A glutamate on one helix of the target puts a negative charge right beside a greasy patch of isoleucines and leucine. That helix, a nearby strand and their surrounding loops form the binding site considered here, on a bacterial protein containing a HicB-like antitoxin domain. The binder is a nanobody of 123 residues. Every structure and outcome below is computed, reflecting a model's judgment of the interface rather than a binding measurement.

Target sequence: MHYPIIIEWGDERTATGIQIPDIPGAVTAGDTFEEAYDAAIEIAQILLQQMETHGLDIPVPTSVSEHRGNPEFSGKGWGMLTI

Starting nanobody: QVQLVESGGGLVQAGGSLRLSCAASGRRLKYAVRAWFRQAPGKEREFVAAVTWRGSTEYADSVKGRFTISRDNAKNTVFLQMNSLKPEDTAVYYCAANLSASLSGLATGVYYWGQGTQVTVSS

Folding the sequences together gives this model.
Amino acid sequence: MHYPIIIEWGDERTATGIQIPDIPGAVTAGDTFEEAYDAAIEIAQILLQQMETHGLDIPVPTSVSEHRGNPEFSGKGWGMLTI
Amino acid sequence: QVQLVESGGGLVQAGGSLRLSCAASGRRLKYAVRAWFRQAPGKEREFVAAVTWRGSTEYADSVKGRFTISRDNAKNTVFLQMNSLKPEDTAVYYCAANLSASLSGLATGVYYWGQGTQVTVSS
Repeated sequence: MHYPIIIEWGDERTATGIQIPDIPGAVTAGDTFEEAYDAAIEIAQILLQQMETHGLDIPVPTSVSEHRGNPEFSGKGWGMLTI
Repeated sequence: QVQLVESGGGLVQAGGSLRLSCAASGRRLKYAVRAWFRQAPGKEREFVAAVTWRGSTEYADSVKGRFTISRDNAKNTVFLQMNSLKPEDTAVYYCAANLSASLSGLATGVYYWGQGTQVTVSS
């Protein structure tokens, strides 16, 4: 599964933020990109497992192109997260 | 491992105050939403308050104006200042952490839990 991620780049004084738009509540932060990304992997795995346990449909990944026109995400960095 | 340890519970007279503390360990908790829940005997565990690492807060209606949540990010510790205590505030208070950095994560129900600390408010 390849989910798009929204990246809010930090620096030495501010945290880097990551959001997975297809997975509600999957918003993480870290002192580095790698910390935020590892946290995003962890929360995504937990949330998806919880959805399966409760008999909910797993969110179908969208593409980055589907979100690039959304003004809520304007000016953000983009990446992919593989689970 | 993630560990959350509560302290500061006890017996207090109605109208009094207590301050609860929750120390946390674990690299993932620095940016996690921190929260307090409580459970009275025979009742379901209920939300009390939450705070983000940036200081945004949310409170249950039953405690607004009386309780204040705060956090010390340097010590990875969260506090619950409880004022104007009532007998109905009697419960085991649990500190909790959600891996999400946003209050939107509260709805996921995904928490790490402390062991709880007893608060008893007598008439």

Numbering runs sequentially along each chain, not by an antibody scheme. The glutamate is target E42, initially contacted by binder R28 in CDR1 and by L99 and Y112 in CDR3. Each mutant is made from, and compared with, the best design so far, called the parent.

The first mutant is S100D in CDR3, where the serine hydrogen-bonds to the backbone of target G25 and V27. The predicted effect is strongly negative. The model can no longer place the binder with confidence, so there are no new contacts to read. A serine hydroxyl can donate a hydrogen bond, whereas aspartate normally only accepts them, and its charge is probably costly so close to the target backbone.

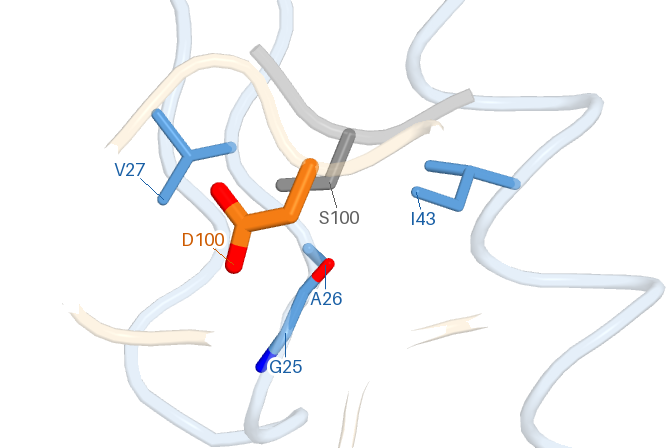
S100D near target G25, A26, V27 and I43, with the old side chain in gray, the new one in orange and target residues in blue. Only one of the repeated predictions is pictured each time, with dashes for its possible hydrogen bonds; the text follows the consensus of the predictions, so the two can differ.

A32R changes a CDR1 alanine that has no consistent contact with the target. Here the predicted effect is positive. The arginine forms a salt bridge with target E42, and binder L99 picks up contact with target I46. A long, positively charged side chain seems to reach a carboxylate that alanine could not. This mutant becomes the parent.

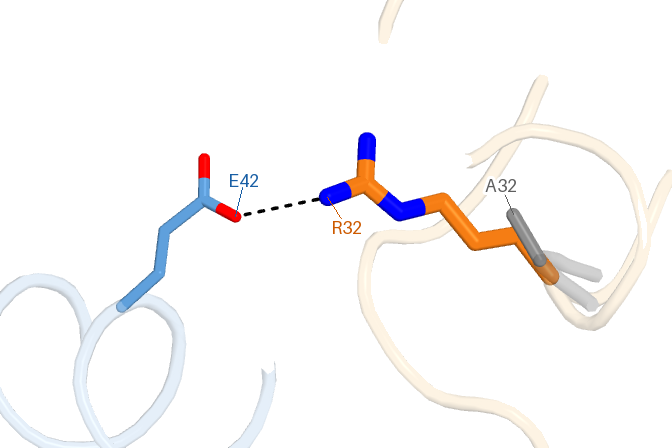
A32R beside target E42.

Y31E replaces a CDR1 tyrosine that lies against target A15, A29, G30 and D31 and hydrogen-bonds to that aspartate. The substitution has a large negative predicted effect, and no reliable binding pose emerges. Small residues such as alanine and glycine leave a surface that a flat ring can cover. Glutamate likely forfeits that cover while bringing a like charge toward target D31.

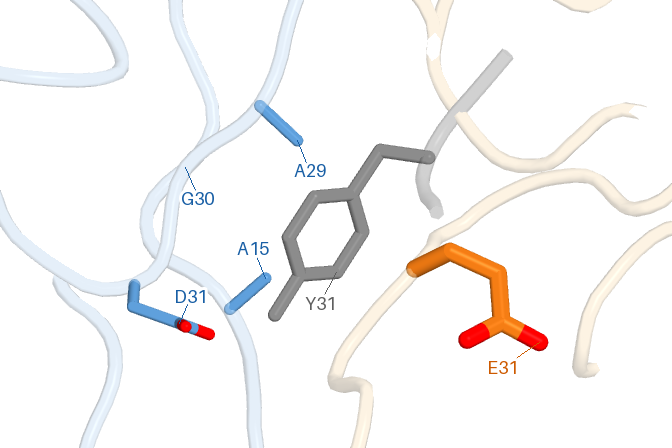
Y31E with target A15, A29, G30 and D31.

In V110D, the residue replaced is a CDR3 valine resting on I46 and L47 of the target helix. The predicted effect is sharply negative, and the arrangement of the complex becomes uncertain. These hydrocarbon side chains offer a carboxylate nothing in exchange for the water it would shed, which probably explains the loss.

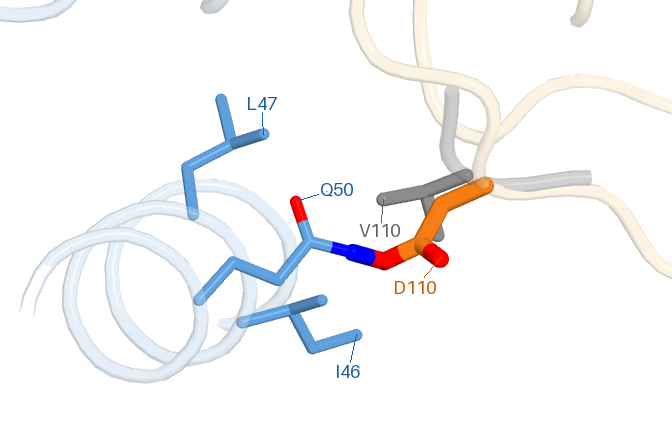
V110D near target I46, L47 and Q50.

V110L gives the same valine, again on target I46 and L47, a larger nonpolar replacement. This time the predicted effect is neutral. Leucine touches the same residues, while binder L99 loses its contact with target I46. Together, the two substitutions suggest that nonpolar character matters more here than exact shape. The parent keeps valine.

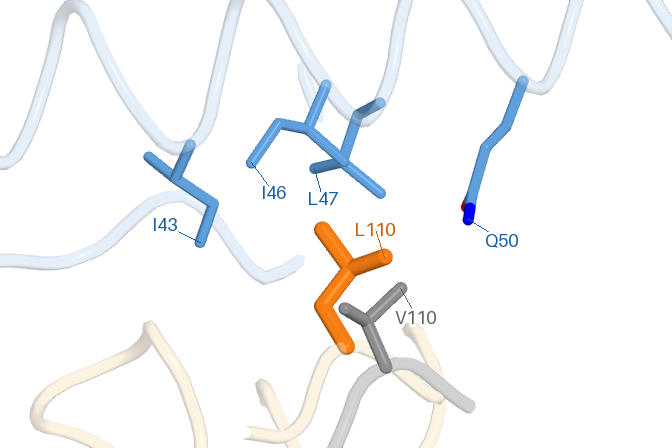
V110L with target I43, I46, L47 and Q50.

S102W alters a CDR3 serine that sits against V27 on the target strand. The predicted effect is heavily negative, with no dependable placement of the nanobody. Although tryptophan might seem a natural partner for valine, its ring system probably needs more room than this close approach allows.

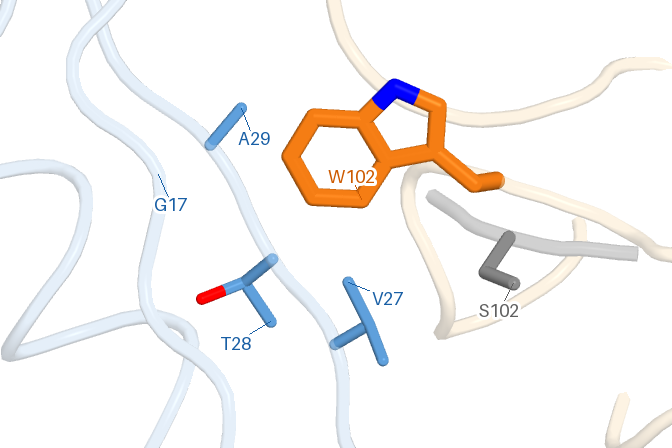
S102W near target G17, V27, T28 and A29.

R28K exchanges the CDR1 arginine that forms a salt bridge with target E42 for the other common cation. The predicted effect is negligible, even though the lysine holds no lasting contact with the target. Perhaps binder R32, already paired with E42, makes this bridge dispensable. Arginine stays.

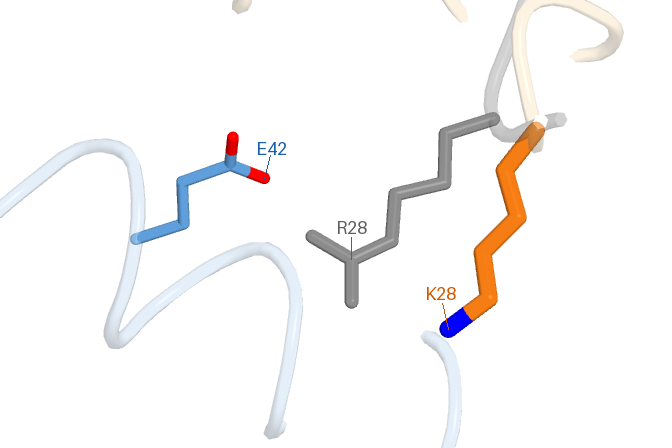
R28K beside target E42.

L99M changes a CDR3 leucine nestled against target I43 and I46. The mutant is predicted to bind about as well as the parent. Methionine retains both isoleucines and also touches target E42, so this patch appears to accept either nonpolar side chain of similar size. Leucine is kept.

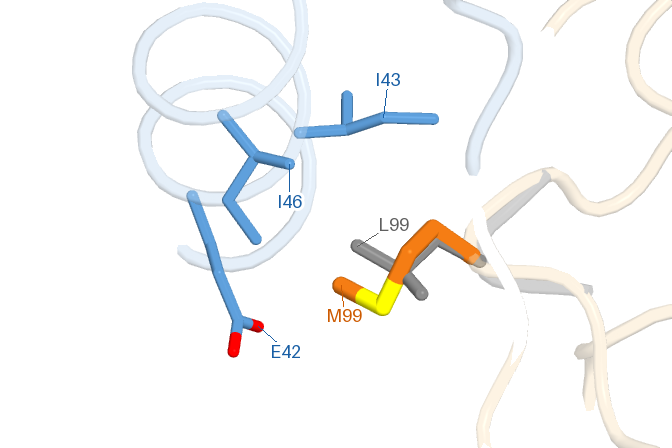
L99M with target E42, I43 and I46.

L29S makes a polar residue of a CDR1 leucine that has no regular contact with the target. The predicted effect is positive. Serine has no such contact either, so the contacts do not explain the gain. A change in the loop's preferred shape is one possibility. The new parent carries A32R/L29S.

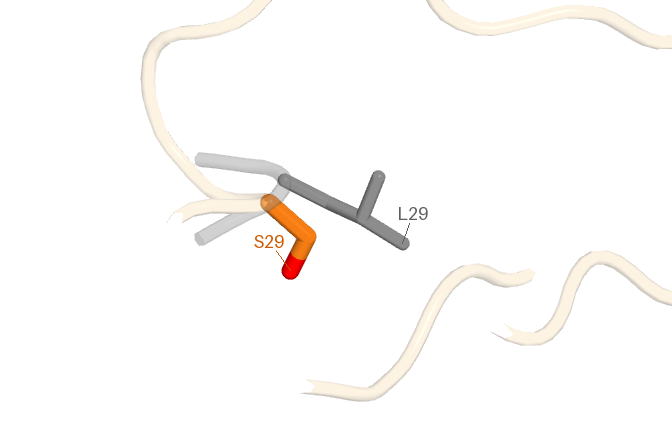
L29S, with no target residue close enough to be drawn.

W53Y shrinks the CDR2 tryptophan that leans on target A15. The predicted effect is essentially nil. Tyrosine makes no persistent target contact, and binder A101 loses its packing against target V27. The tryptophan's contact therefore seems to contribute little in this parent, though it is retained.

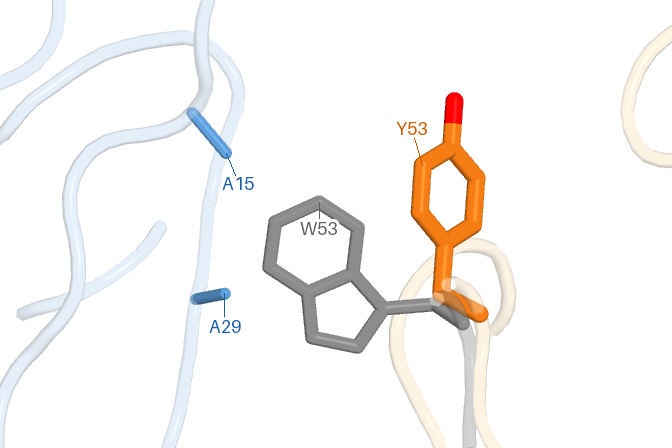
W53Y near target A15 and A29.

T108S removes a methyl group from a CDR3 threonine that packs against target L47 and makes a backbone hydrogen bond to target Q50. The predicted effect is negative. Serine preserves the hydrogen bond but loses the contact with L47, which points to the methyl as a useful piece of nonpolar packing.

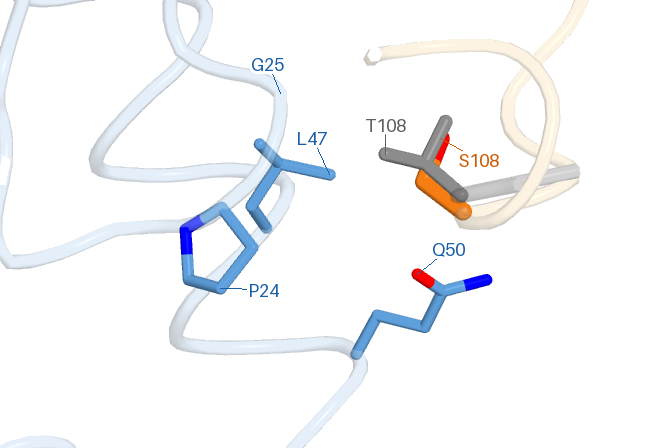
T108S with target P24, G25, L47 and Q50.

K30R replaces the CDR1 lysine paired in a salt bridge with target D31. The prediction barely moves. Arginine forms the same bridge, suggesting that either positive side chain serves. The parent remains as it is.

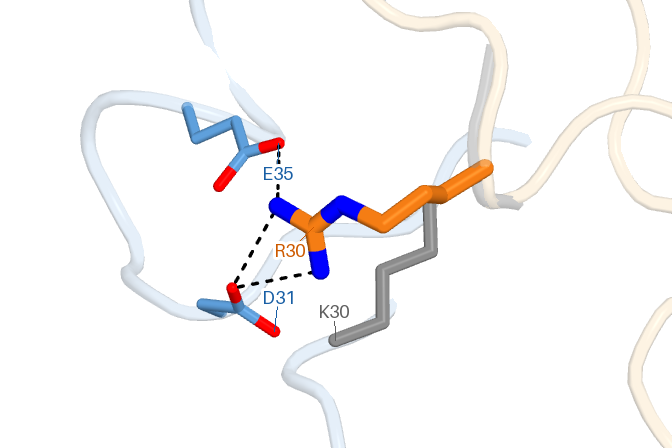
K30R near target D31 and E35.

S100G removes the side chain of the CDR3 serine that hydrogen-bonds to the backbone of target G25 and V27. For this mutant the predicted effect is negative. Glycine only grazes target G25, V27 and I43. Binder A101 loses its packing on target V27, while binder V110 gains contact with target Q50. Since neither glycine nor aspartate matches serine, the position probably wants a small, neutral hydrogen-bond donor.

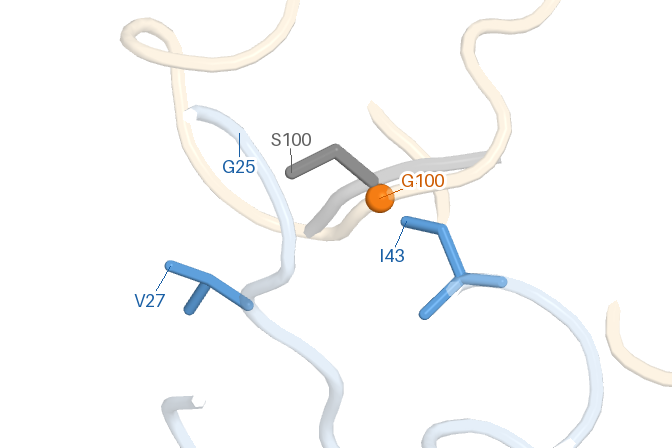
S100G with target G25, V27 and I43.

T52D puts a charge in CDR2, in place of a threonine that does not steadily touch the target. The predicted effect comes out positive. The aspartate also stays out of contact, but its neighbors engage: binder W53 now packs against target T16 and G17, and binder R54 forms a salt bridge with target E8. The substitution probably acts indirectly, by changing how the loop presents those side chains. The parent is now A32R/L29S/T52D.

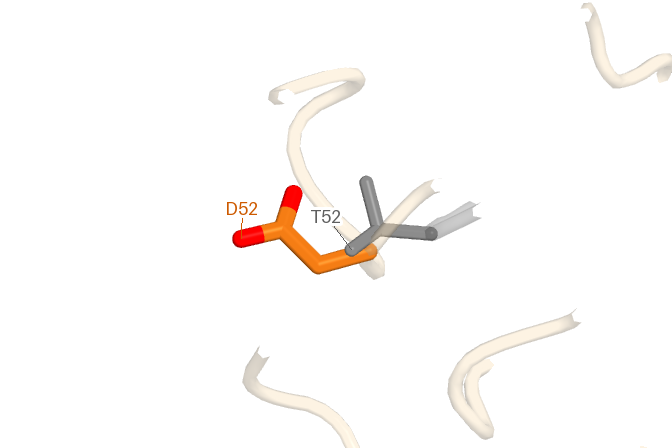
T52D, with no target residue near enough to be shown.

A101G trims a CDR3 alanine that packs against target V27 and T28 and shares a main-chain hydrogen bond with V27. The predicted effect is large and negative. The hydrogen bond survives, but the packing disappears, as do the contacts of binder W53 with target T16 and G17. The methyl likely fills a snug space against the strand, and glycine's flexibility may also unsettle the loop.

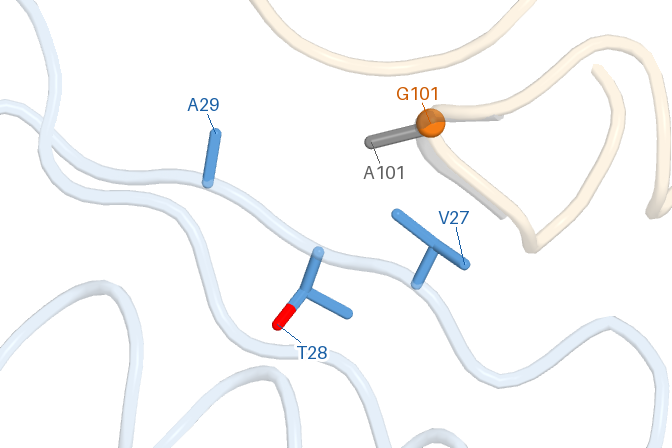
A101G with target V27, T28 and A29.

R32G removes the CDR1 arginine introduced earlier, which forms a salt bridge with target E42. A negative effect is predicted. Glycine makes no stable target contact. Binder R28 also loses its packing on target E42, and binder W53 slips from target T16 and G17, although binder V110 gains contact with target I46. Arginine thus outperforms both alanine and glycine, most plausibly through its bridge to the glutamate.

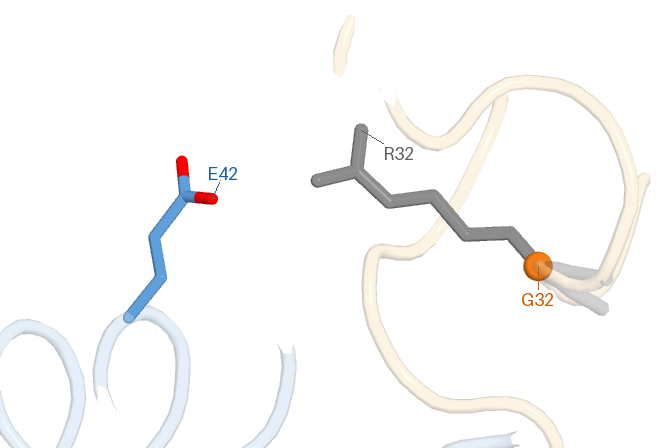
R32G beside target E42.

The best design overall is L29S/A32R/T52D. It is predicted to bind far better than the starting nanobody, and its interface is modelled with confidence.

Final nanobody: QVQLVESGGGLVQAGGSLRLSCAASGRRSKYRVRAWFRQAPGKEREFVAAVDWRGSTEYADSVKGRFTISRDNAKNTVFLQMNSLKPEDTAVYYCAANLSASLSGLATGVYYWGQGTQVTVSS

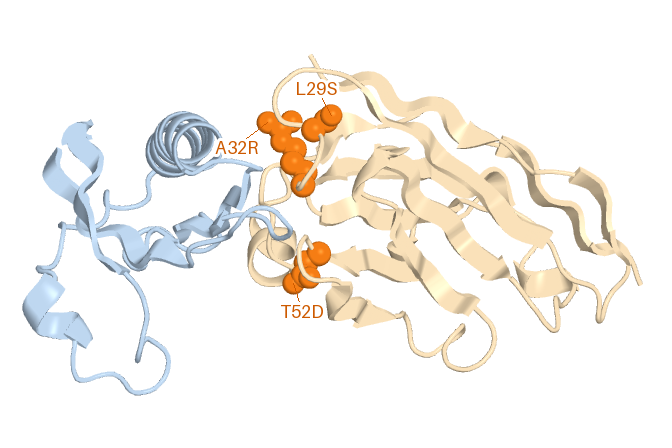
The final complex, with the target in pale blue, the binder in pale orange and the side chains that differ from the start as orange spheres.

For this target, the predictions favor a binder that brings positive charge to the acidic residues and fits closely against the nonpolar surface beside them. In the final model, binder R27, R28 and R32 all pair with target E42, and arginine at position 32 has the clearest support. Lysine or arginine at binder position 30 meets target D31. Binder R54 reaches target E8, though that position is never varied.

Against the target strand, the predictions favor small, closely fitting CDR3 residues: the hydroxyl of S100, the methyl of A101 and a compact side chain such as S102. Binder Y31 supplies a ring to cover the surface around target A29 and G30. Against I43, I46 and L47 of the target helix, they favor leucine or methionine at binder position 99, threonine at 108, and valine or leucine at 110, although V110 is not among the final model's steady contacts. Away from direct contact, serine at binder position 29 and aspartate at 52 are preferred, perhaps for how they shape their loops.

The substitutions to avoid, by these predictions, are acidic residues at binder positions 31, 100 and 110, a bulky ring at 102, glycine at 32, 100 or 101, and loss of the methyl at 108.